# A nanobody at the acidic face of a bacterial DUF3237 domain

The target is a DUF3237 domain-containing protein from bacteria, and the binder is a nanobody of 113 residues. Residues are numbered sequentially along each chain as shown, not by an antibody scheme.

Target sequence: MLEPADFVDVVDHPYFPLAVGSRWVYEGEDDGEVERVEVVVTGRRREILGISATVVRDTVYVDGELAEDTFDWFAQDRDGNVWYLGEDTREFENGVAVSAAGAWEAGIDGAKPGIVMLAEPASGDAYRQELYEGEAEDMARVVDVAAERTVPTGTYQDVLVTEDWNPLDPDVFEEKWYAAGVGLIGERKLTGGKGRVELIEFTAGG

Starting nanobody sequence: DVQLQASGGGSVQAGGSLRLSCVASQNLRYFKSLGWYRQVPGSQRERVALITRSGTSYAGSVEGRFTISRDNAKNSIYLQMNNLKPEDSAVYYCRAYRRHAYWGQGTQVTVSS

The two are predicted to dock like this:
């Protein structure tokens, strides 16, 4: 059981930095559709299981139209692990909300906290990112900690690479790339379709 | 919220036929792909048939025997299963995908030799 005293008020992990006001913009394609993703660390806090979580807004546009608007909740423990405490999400079609699928909150309906970033990730480490049995069971494995990747914002060294999958869905299998001081710089689908998005803009907050 | 309801499973002798149905609570045109998957206890869930913008595709083990189809007016997808074999016995799941996967409850298909 997580204790509030085991958490700090900031998320400053080098591979998952969430200083208030930080902003990322990603662009790419997902199965022939142009995708733009904007992520902003808000100044808002949300209390979950007594833990003060950082609220991050993630907005997805497909071919220029709003497709998804999500608020994610993260907190860092004293050991440096970044925990994923839930999300409030809405999917849209033609400006109308059509789904809240994927929403969950730790401590509600049996959902439990997951890990989004290990304190000291090493090749071969595996972890649950979401633990809401039968609903959200996303997993990740660290496959490289010293990769090189080039995206529109530059060429990065010592890139952390994960493979992400869902035990309940054979068509969910992705590769994600994280750079120190920045966070996520890109991702691509490995099965279940064609999709790749890459960081085109980053502004550090603080 | 998006919901899928699968039905049509049952027991049948080898060589027989079954038709599975899956009704969505959302217009099927919303989704990028629609499919049928199956799972035998102790194994991972596997793709059986898929509809995408590119057309339909099938697992090699069912090609020529199974047909996936859709009826947009009824928000339904179907799996017609002909010439069933004992190795087709499994729990069958429908899946609809756009940005997230939505799954129906499983429906059991049992084929006796």
């Amino acid at each position: 059981m997580l204790e509030p005293a085991d958490f700090v008020d900031v998320v400053d992990h080098p591979y998952f930095p969430l200083a208030v006001g930080s902003r990322w913009v990603y662009e790419g394609e997902d199965d022939g559709e142009v995708e733009r993703v904007e992520v902003v660390v808000t100044g808002r806090r949300r209390e979950i299981l007594g833990i003060s979580a950082t609220v991050v807004r993630d907005t997805v546009y497909v071919d220029g139209e709003l497709a998804e608007d999500t608020f994610d909740w993260f907190a860092q423990d004293r050991d440096g692990n970044v925990w994923y405490l839930g999300e409030d999400t809405r999917e849209f079609e033609n400006g109308v909300a059509v789904s809240a699928a994927g929403a969950w909150e730790a401590g509600i309906d049996g959902a439990k906290p997951g890990i989004v970033m290990l304190a000291e990730p090493a090749s071969g480490d595996a972890y649950r990112q979401e633990l809401y049995e039968g609903e959200a069971e996303d997993m990740a494995r660290v496959v490289d900690v010293a990769a090189e990747r080039t995206v529109p914002t530059g060429t990065y060294q010592d890139v952390l690479v994960t493979e992400d999958w869902n035990p309940l869905d054979p068509d969910v299998f992705e590769e994600k790339w994280y750079a120190a001081g920045v966070g996520l710089i890109g991702e691509r689908k490995l099965t279940g379709g064609k999709g790749r998005v890459e960081l085109i803009e980053f502004t550090a907050g603080g | 919220d998006v919901q899928l309801q699968a039905s049509g499973g049952g027991s049948v002798q080898a060589g027989g036929s079954l038709r599975l149905s899956c009704v969505a609570s959302q217009n099927l045109r919303y989704f990028k792909s629609l499919g049928w998957y199956r799972q035998v206890p102790g194994s991972q869930r596997e793709r059986v048939a898929l509809i995408t913008r590119s057309g339909t595709s099938y697992a090699g083990s069912v090609e020529g025997r199974f047909t996936i189809s859709r009826d947009n007016a009824k928000n339904s997808i179907y799996l017609q299963m002909n010439n069933l074999k004992p190795e087709d016995s499994a729990v069958y799941y429908c899946r609809a995908y756009r940005r997230h996967a939505y799954w129906g409850q499983g429906t059991q298909v049992t084929v006796s030799s």

## The site and the starting contacts

The site on the target is strongly acidic. Its strands present Glu33, Glu35, Glu68, Glu91 and Glu93, and its loops add Asp31, Asp63, Asp169 and Asp171. Small or nonpolar residues such as Val62, Ala67 and Ala101 lie between them.

The starting nanobody meets this surface largely with basic side chains. Lys32 in CDR1 and Arg98 and Arg99 in CDR3 face the glutamate strands, while Arg95 in CDR3 and Arg47 in the framework reach the aspartate loop, where the framework residues Tyr37 and Trp103 also pack. Structures and effects on binding alike are computed by a structure prediction model, not measured. Each variant below is compared with the parent sequence, meaning the best design up to that point.

## CDR3 and CDR2 over the glutamate strands

The variant R99S replaces a CDR3 arginine that forms salt bridges with target Glu35 and Glu68 and packs against Val60. The mutation seems to leave predicted affinity intact, and the parent sequence stays as it was. Ser99 now rests against Glu91. Nearby, binder Gln26 gains a hydrogen bond to Glu93, and Lys32 exchanges Glu33 for Glu35. These small rearrangements may offset the lost charge.

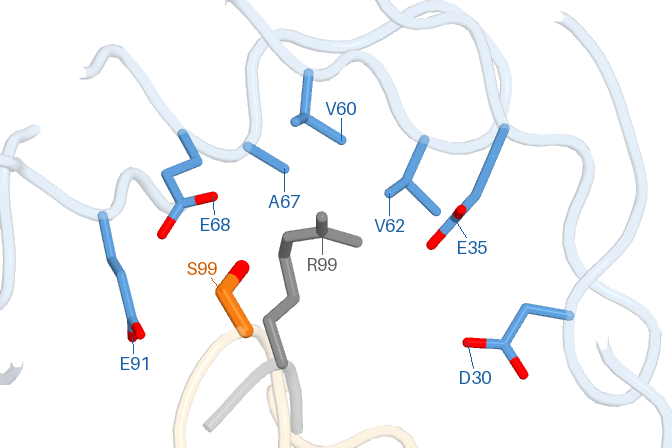
R99S in close-up, with the old side chain in gray, the new one in orange, and target residues Asp30, Glu35, Val60, Val62, Ala67, Glu68 and Glu91 in blue. These views use one predicted model apiece and draw its polar contacts as dashes; the text follows the consensus of the predictions, so the two can differ.

R53K alters CDR2, where Arg53 makes only marginal contact with target Glu33. The R53K variant of the binder is predicted to keep its affinity, and the parent sequence is retained. Lys53 sits just as lightly near Asp31 and Glu33. The positive charge is preserved, which probably explains why so little changes.

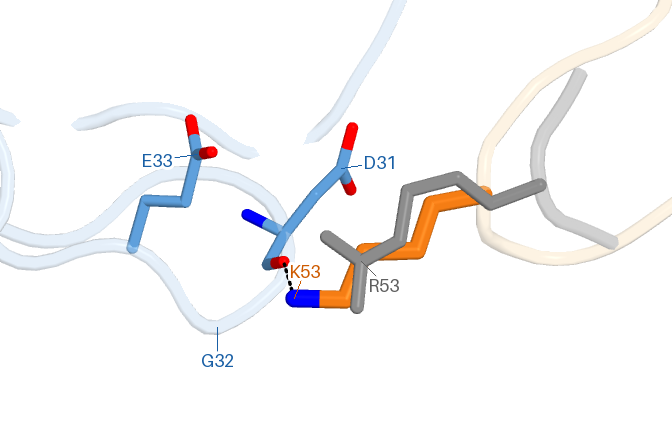
R53K in close-up, with target residues Asp31, Gly32 and Glu33.

R95K + R99V + H100Y changes three CDR3 residues. Arg95 bridges target Asp169 and Asp171, Arg99 bridges Glu35 and Glu68, and His100 hydrogen-bonds to Glu68 and Glu91. Seemingly, the triple variant's predicted affinity, compared with that of the parent sequence, is the same, so none of the three is adopted. Lys95 keeps both salt bridges, Val99 packs on Glu68, and Tyr100 lies against Glu91, Ala101 and Gly102 while its backbone hydrogen-bonds to Glu91. The retained charge at 95 may help to hold the interface, but the separate effects cannot be told apart.

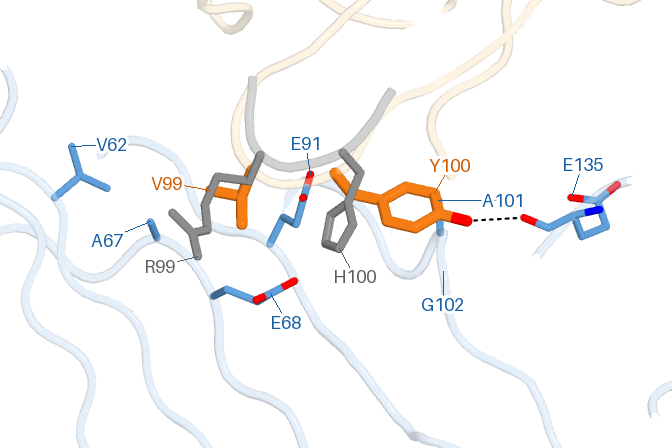
H100Y and R99V in close-up, with target residues Val62, Ala67, Glu68, Glu91, Ala101, Gly102 and Glu135.

## The far end and middle of CDR3

Y102F removes a single hydroxyl group. Tyr102 hydrogen-bonds to target Glu91 and Ser99 and packs on Ala101. For Y102F, predicted binding is steady, and the parent sequence is unchanged. Phe102 keeps the packing on Ala101 but loses both hydrogen bonds, which suggests that they contribute little in this context.

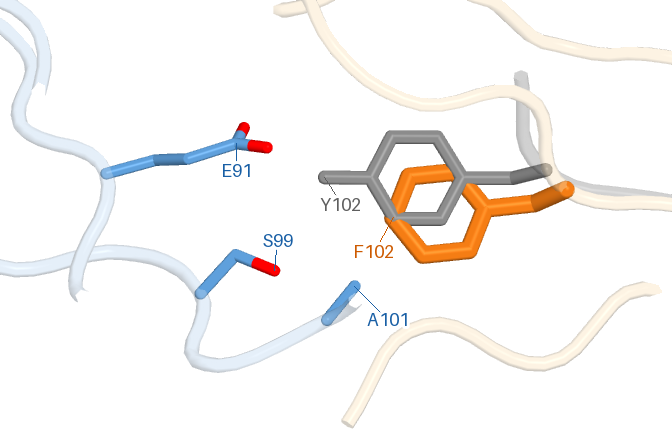
Y102F in close-up, with target residues Glu91, Ser99 and Ala101.

R98Y replaces the arginine that forms a salt bridge with target Glu33. The mutation seems to diminish predicted affinity and is not kept. The model does not place Tyr98 with any certainty, so no new contacts can be read from it. Loss of a positive charge facing a glutamate is the likely reason.

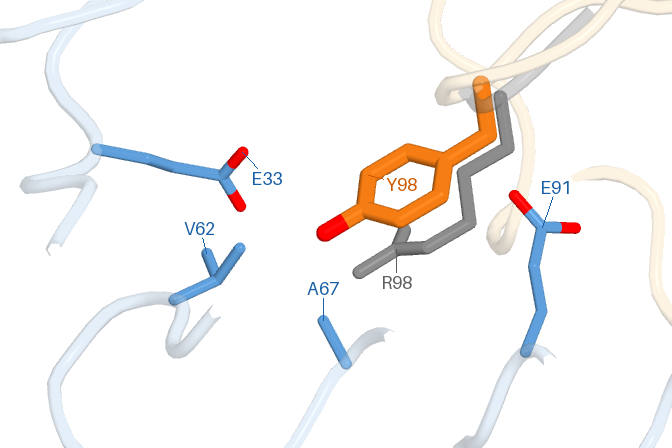
R98Y in close-up, with target residues Glu33, Val62, Ala67 and Glu91.

Y97L exchanges an aromatic, polar side chain for an aliphatic one. Tyr97 hydrogen-bonds to Lys189, one of the few basic target residues nearby. The Y97L variant of the binder keeps its affinity, according to the prediction, and the parent sequence stands. Leu97 has no lasting contact with the target. Arg98 gains a salt bridge with Glu93, although Arg95, Arg99 and His100 each lose one polar contact. The bond to Lys189 therefore appears to matter little.

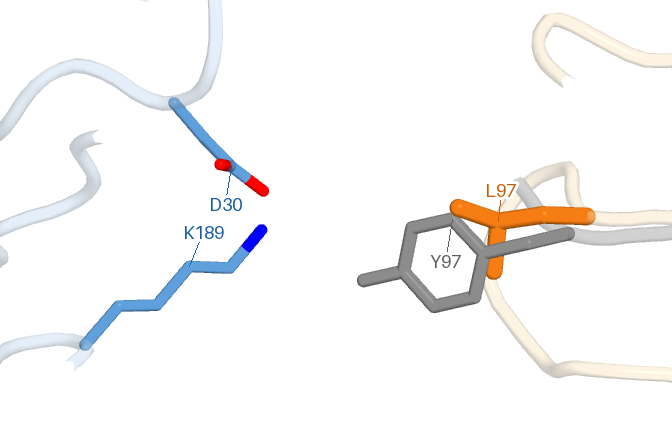
Y97L in close-up, with target residues Asp30 and Lys189.

## CDR1 and CDR3 around Glu91

K32R + R99S + Y102R joins one CDR1 mutation to two in CDR3. Lys32 forms salt bridges with target Asp30, Asp31 and Glu33, though it also lies near the like-charged Lys189. Arg99 bridges Glu35 and Glu68, and Tyr102 hydrogen-bonds to Glu91 and Ser99. Seemingly, the triple variant's predicted affinity is higher than that of the parent sequence, and all three mutations are carried forward. Arg32 now bridges Asp30, Glu33 and Glu35, and Arg102 forms a salt bridge with Glu91 while hydrogen-bonding to Ser99. Ser99 packs on Glu91 and hydrogen-bonds to it through its backbone. R99S alone was neutral in the starting sequence, so the gain may come from the two new arginines or from the combination; no variant separates them.

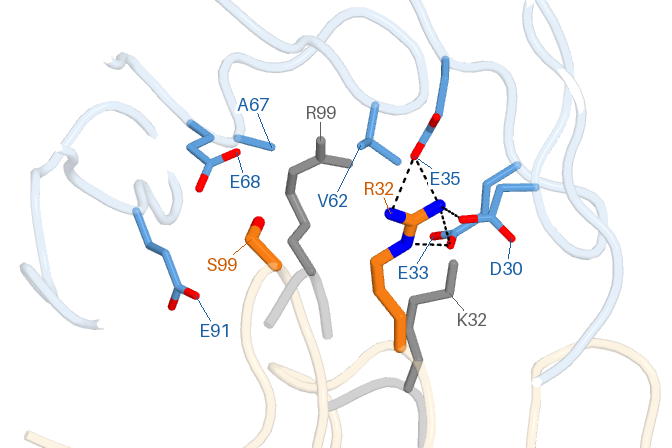
K32R and R99S in close-up, with target residues Asp30, Glu33, Glu35, Val62, Ala67, Glu68 and Glu91.

S99H places an aromatic ring where the new parent sequence has a small serine resting on Glu91. For S99H, predicted binding is lower, and Ser99 remains. His99 lies against target Val60, Ala67 and Glu68. The backbone hydrogen bonds from residues 99 and 100 to Glu91 disappear, as does the one from the side chain of Arg98 to the backbone of Phe92. Losing these bonds is a more likely cause than size alone, since a large arginine occupied this position in the starting design.

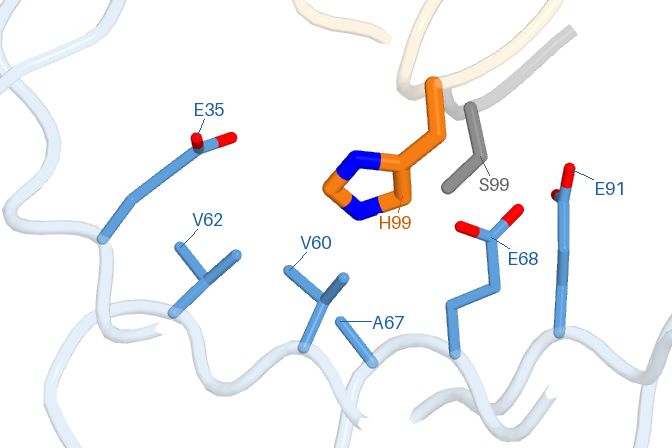
S99H in close-up, with target residues Glu35, Val60, Val62, Ala67, Glu68 and Glu91.

## CDR2 and the aspartate loop

R53K returns, now in the improved parent sequence, where Arg53 packs on target Glu33 and forms a salt bridge with it. Here the mutation seems to enhance predicted affinity, and Lys53 is carried forward. It still packs on Glu33, but its salt bridge is now with Asp63. Lysine preserves the charge and may suit this acidic pocket better, although the contacts do not show why the benefit appears only in this context.

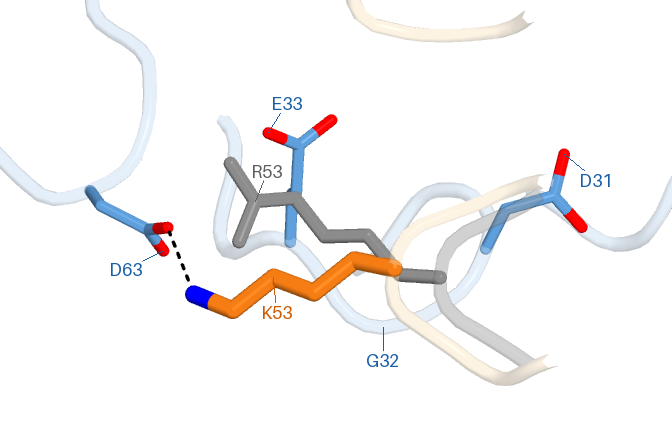
R53K in close-up in the later parent sequence, with target residues Asp31, Gly32, Glu33 and Asp63.

S54G + R95M + R98H spans CDR2 and CDR3. Ser54 lies close to target Asp31 and Gly32 with little real contact, Arg95 bridges Asp169 and Asp171, and the side chain of Arg98 hydrogen-bonds to the backbone of Phe92. The triple variant of the binder loses a great deal of affinity in the prediction, and the parent sequence is kept. The whole nanobody adopts a different pose: the backbone of Gly54 hydrogen-bonds to Asp171, Met95 packs on Leu168, and His98 meets Glu91, Ala101 and Gly102. Weakened positive charge against an acidic surface is a plausible cause, but the blame cannot be divided among the three mutations.

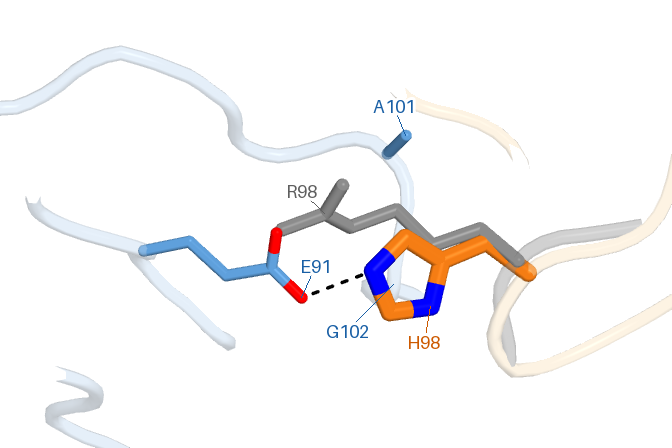
R98H in close-up, with the old binder laid onto the new pose and target residues Glu91, Ala101 and Gly102.

R95K changes only the residue that bridges target Asp169 and Asp171. Seemingly, the R95K variant's predicted affinity, compared with that of the parent sequence, is higher, and Lys95 is carried forward. It maintains both salt bridges but no longer packs on Asp171, and Arg32 loses its bridge to Asp30. Conserved charge explains why the change is tolerated; the contacts do not explain the gain.

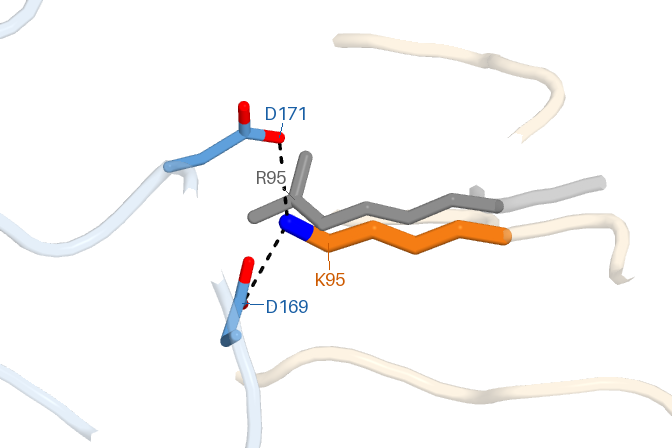
R95K in close-up, with target residues Asp169 and Asp171.

## Thr52 and the centre of CDR3

T52V alters a CDR2 threonine that packs on target Asp31. For T52V, predicted binding is steady, and Thr52 stays. Val52 packs on the same residue. The two side chains are nearly equal in size, and the hydroxyl group seems dispensable.

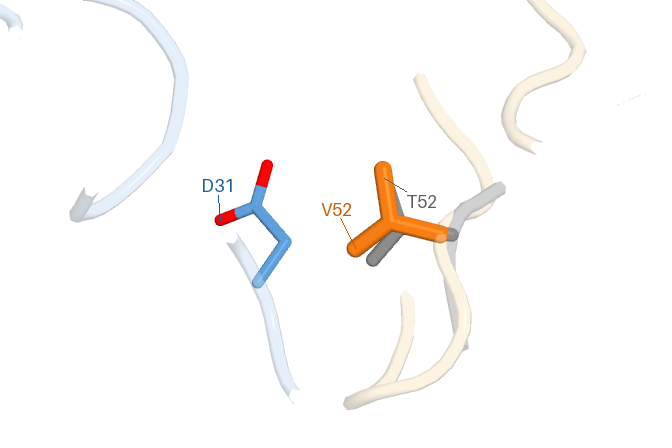
T52V in close-up, with target residue Asp31.

T52Y puts a much larger aromatic side chain in the same place against Asp31. The mutation seems to diminish predicted affinity severely, and Thr52 stays. Tyr52 still packs on Asp31, so the contacts alone do not explain the loss. Because valine is tolerated here, excess bulk is the likelier problem.

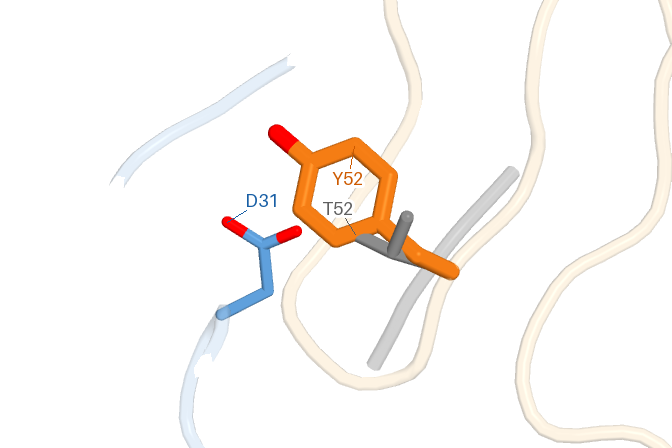
T52Y in close-up, with target residue Asp31.

R98L replaces the arginine that packs on target Glu91 and hydrogen-bonds through its side chain to the backbone of Phe92. The R98L variant of the binder loses affinity in the prediction, and Arg98 remains. Leu98 still packs on Glu91, and Ser99 gains hydrogen bonds to Glu68 and Glu91. These do not appear to make up for the missing charge and the bond to Phe92.

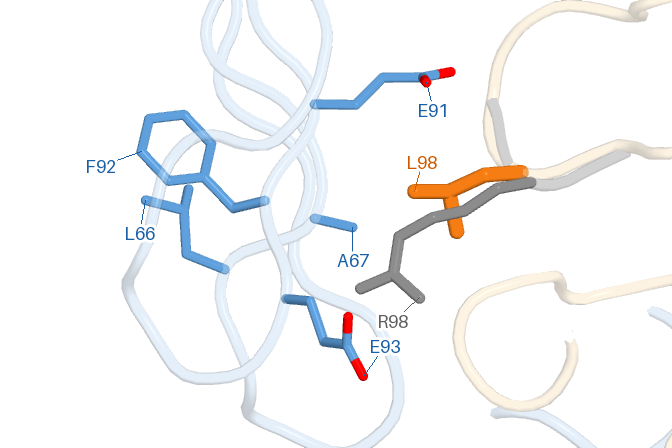
R98L in close-up, with target residues Leu66, Ala67, Glu91, Phe92 and Glu93.

K95V removes the charge that bridges target Asp169 and Asp171. Seemingly, the K95V variant's predicted affinity is far lower than that of the parent sequence, and Lys95 is retained. The position of Val95 is too uncertain for its contacts to be read. A neutral aliphatic side chain cannot form salt bridges with the two aspartates, which probably accounts for the loss.

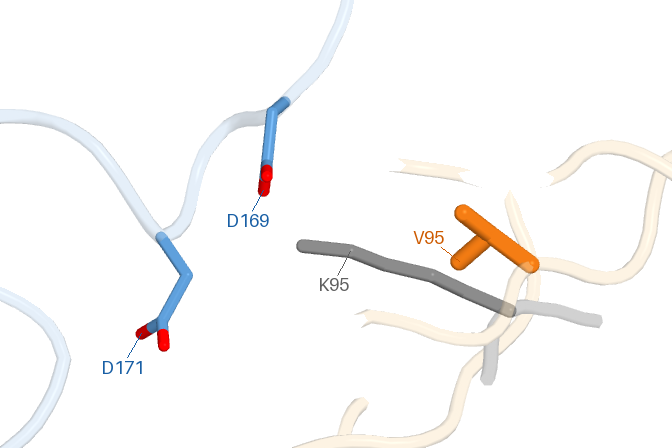
K95V in close-up, with target residues Asp169 and Asp171.

## The resulting design

The best design carries K32R, R53K, R95K, R99S and Y102R. Its predicted affinity is far higher than that of the starting nanobody, and the model is confident of the interface, but whether it binds in reality is unknown.

Final nanobody sequence: DVQLQASGGGSVQAGGSLRLSCVASQNLRYFRSLGWYRQVPGSQRERVALITKSGTSYAGSVEGRFTISRDNAKNSIYLQMNNLKPEDSAVYYCKAYRSHARWGQGTQVTVSS

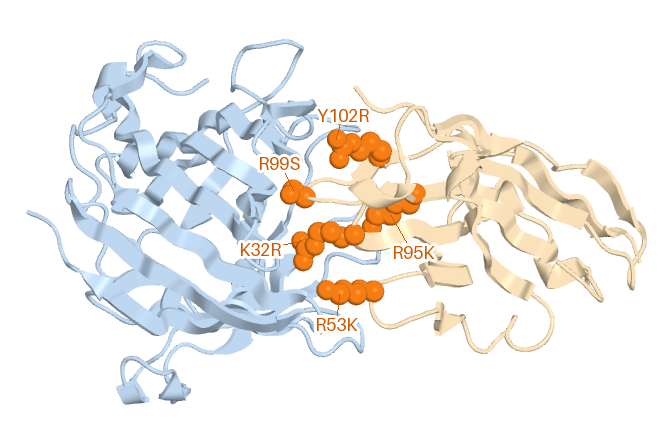
The whole final complex, with the target in pale blue, the binder in pale orange, and side chains that differ from the start as orange spheres.

## What this target wants from a binder

The predictions favor positive charge placed opposite the target's acidic groups. The clearest case is position 95, which needs a basic side chain for Asp169 and Asp171: lysine is favored over arginine in the later parent sequence, and valine is severely damaging. Position 98 favors arginine, since tyrosine and leucine both weaken predicted binding. Lysine at 53 is neutral in one context and helpful in another. Arginine at 32 and 102 suits Glu33, Glu35 and Glu91, although its benefit is seen only in combination.

Elsewhere, size and shape matter more. Position 52 accepts threonine or valine but not tyrosine. Position 99 works with serine, whereas histidine is unfavorable once the neighboring arginines are in place. Position 97 tolerates the loss of its polar contact. Framework residues Tyr37, Arg47 and Trp103 support the aspartate loop in the model, but they remain untested. What to avoid, then, is neutralizing positions 95 or 98, or crowding position 52.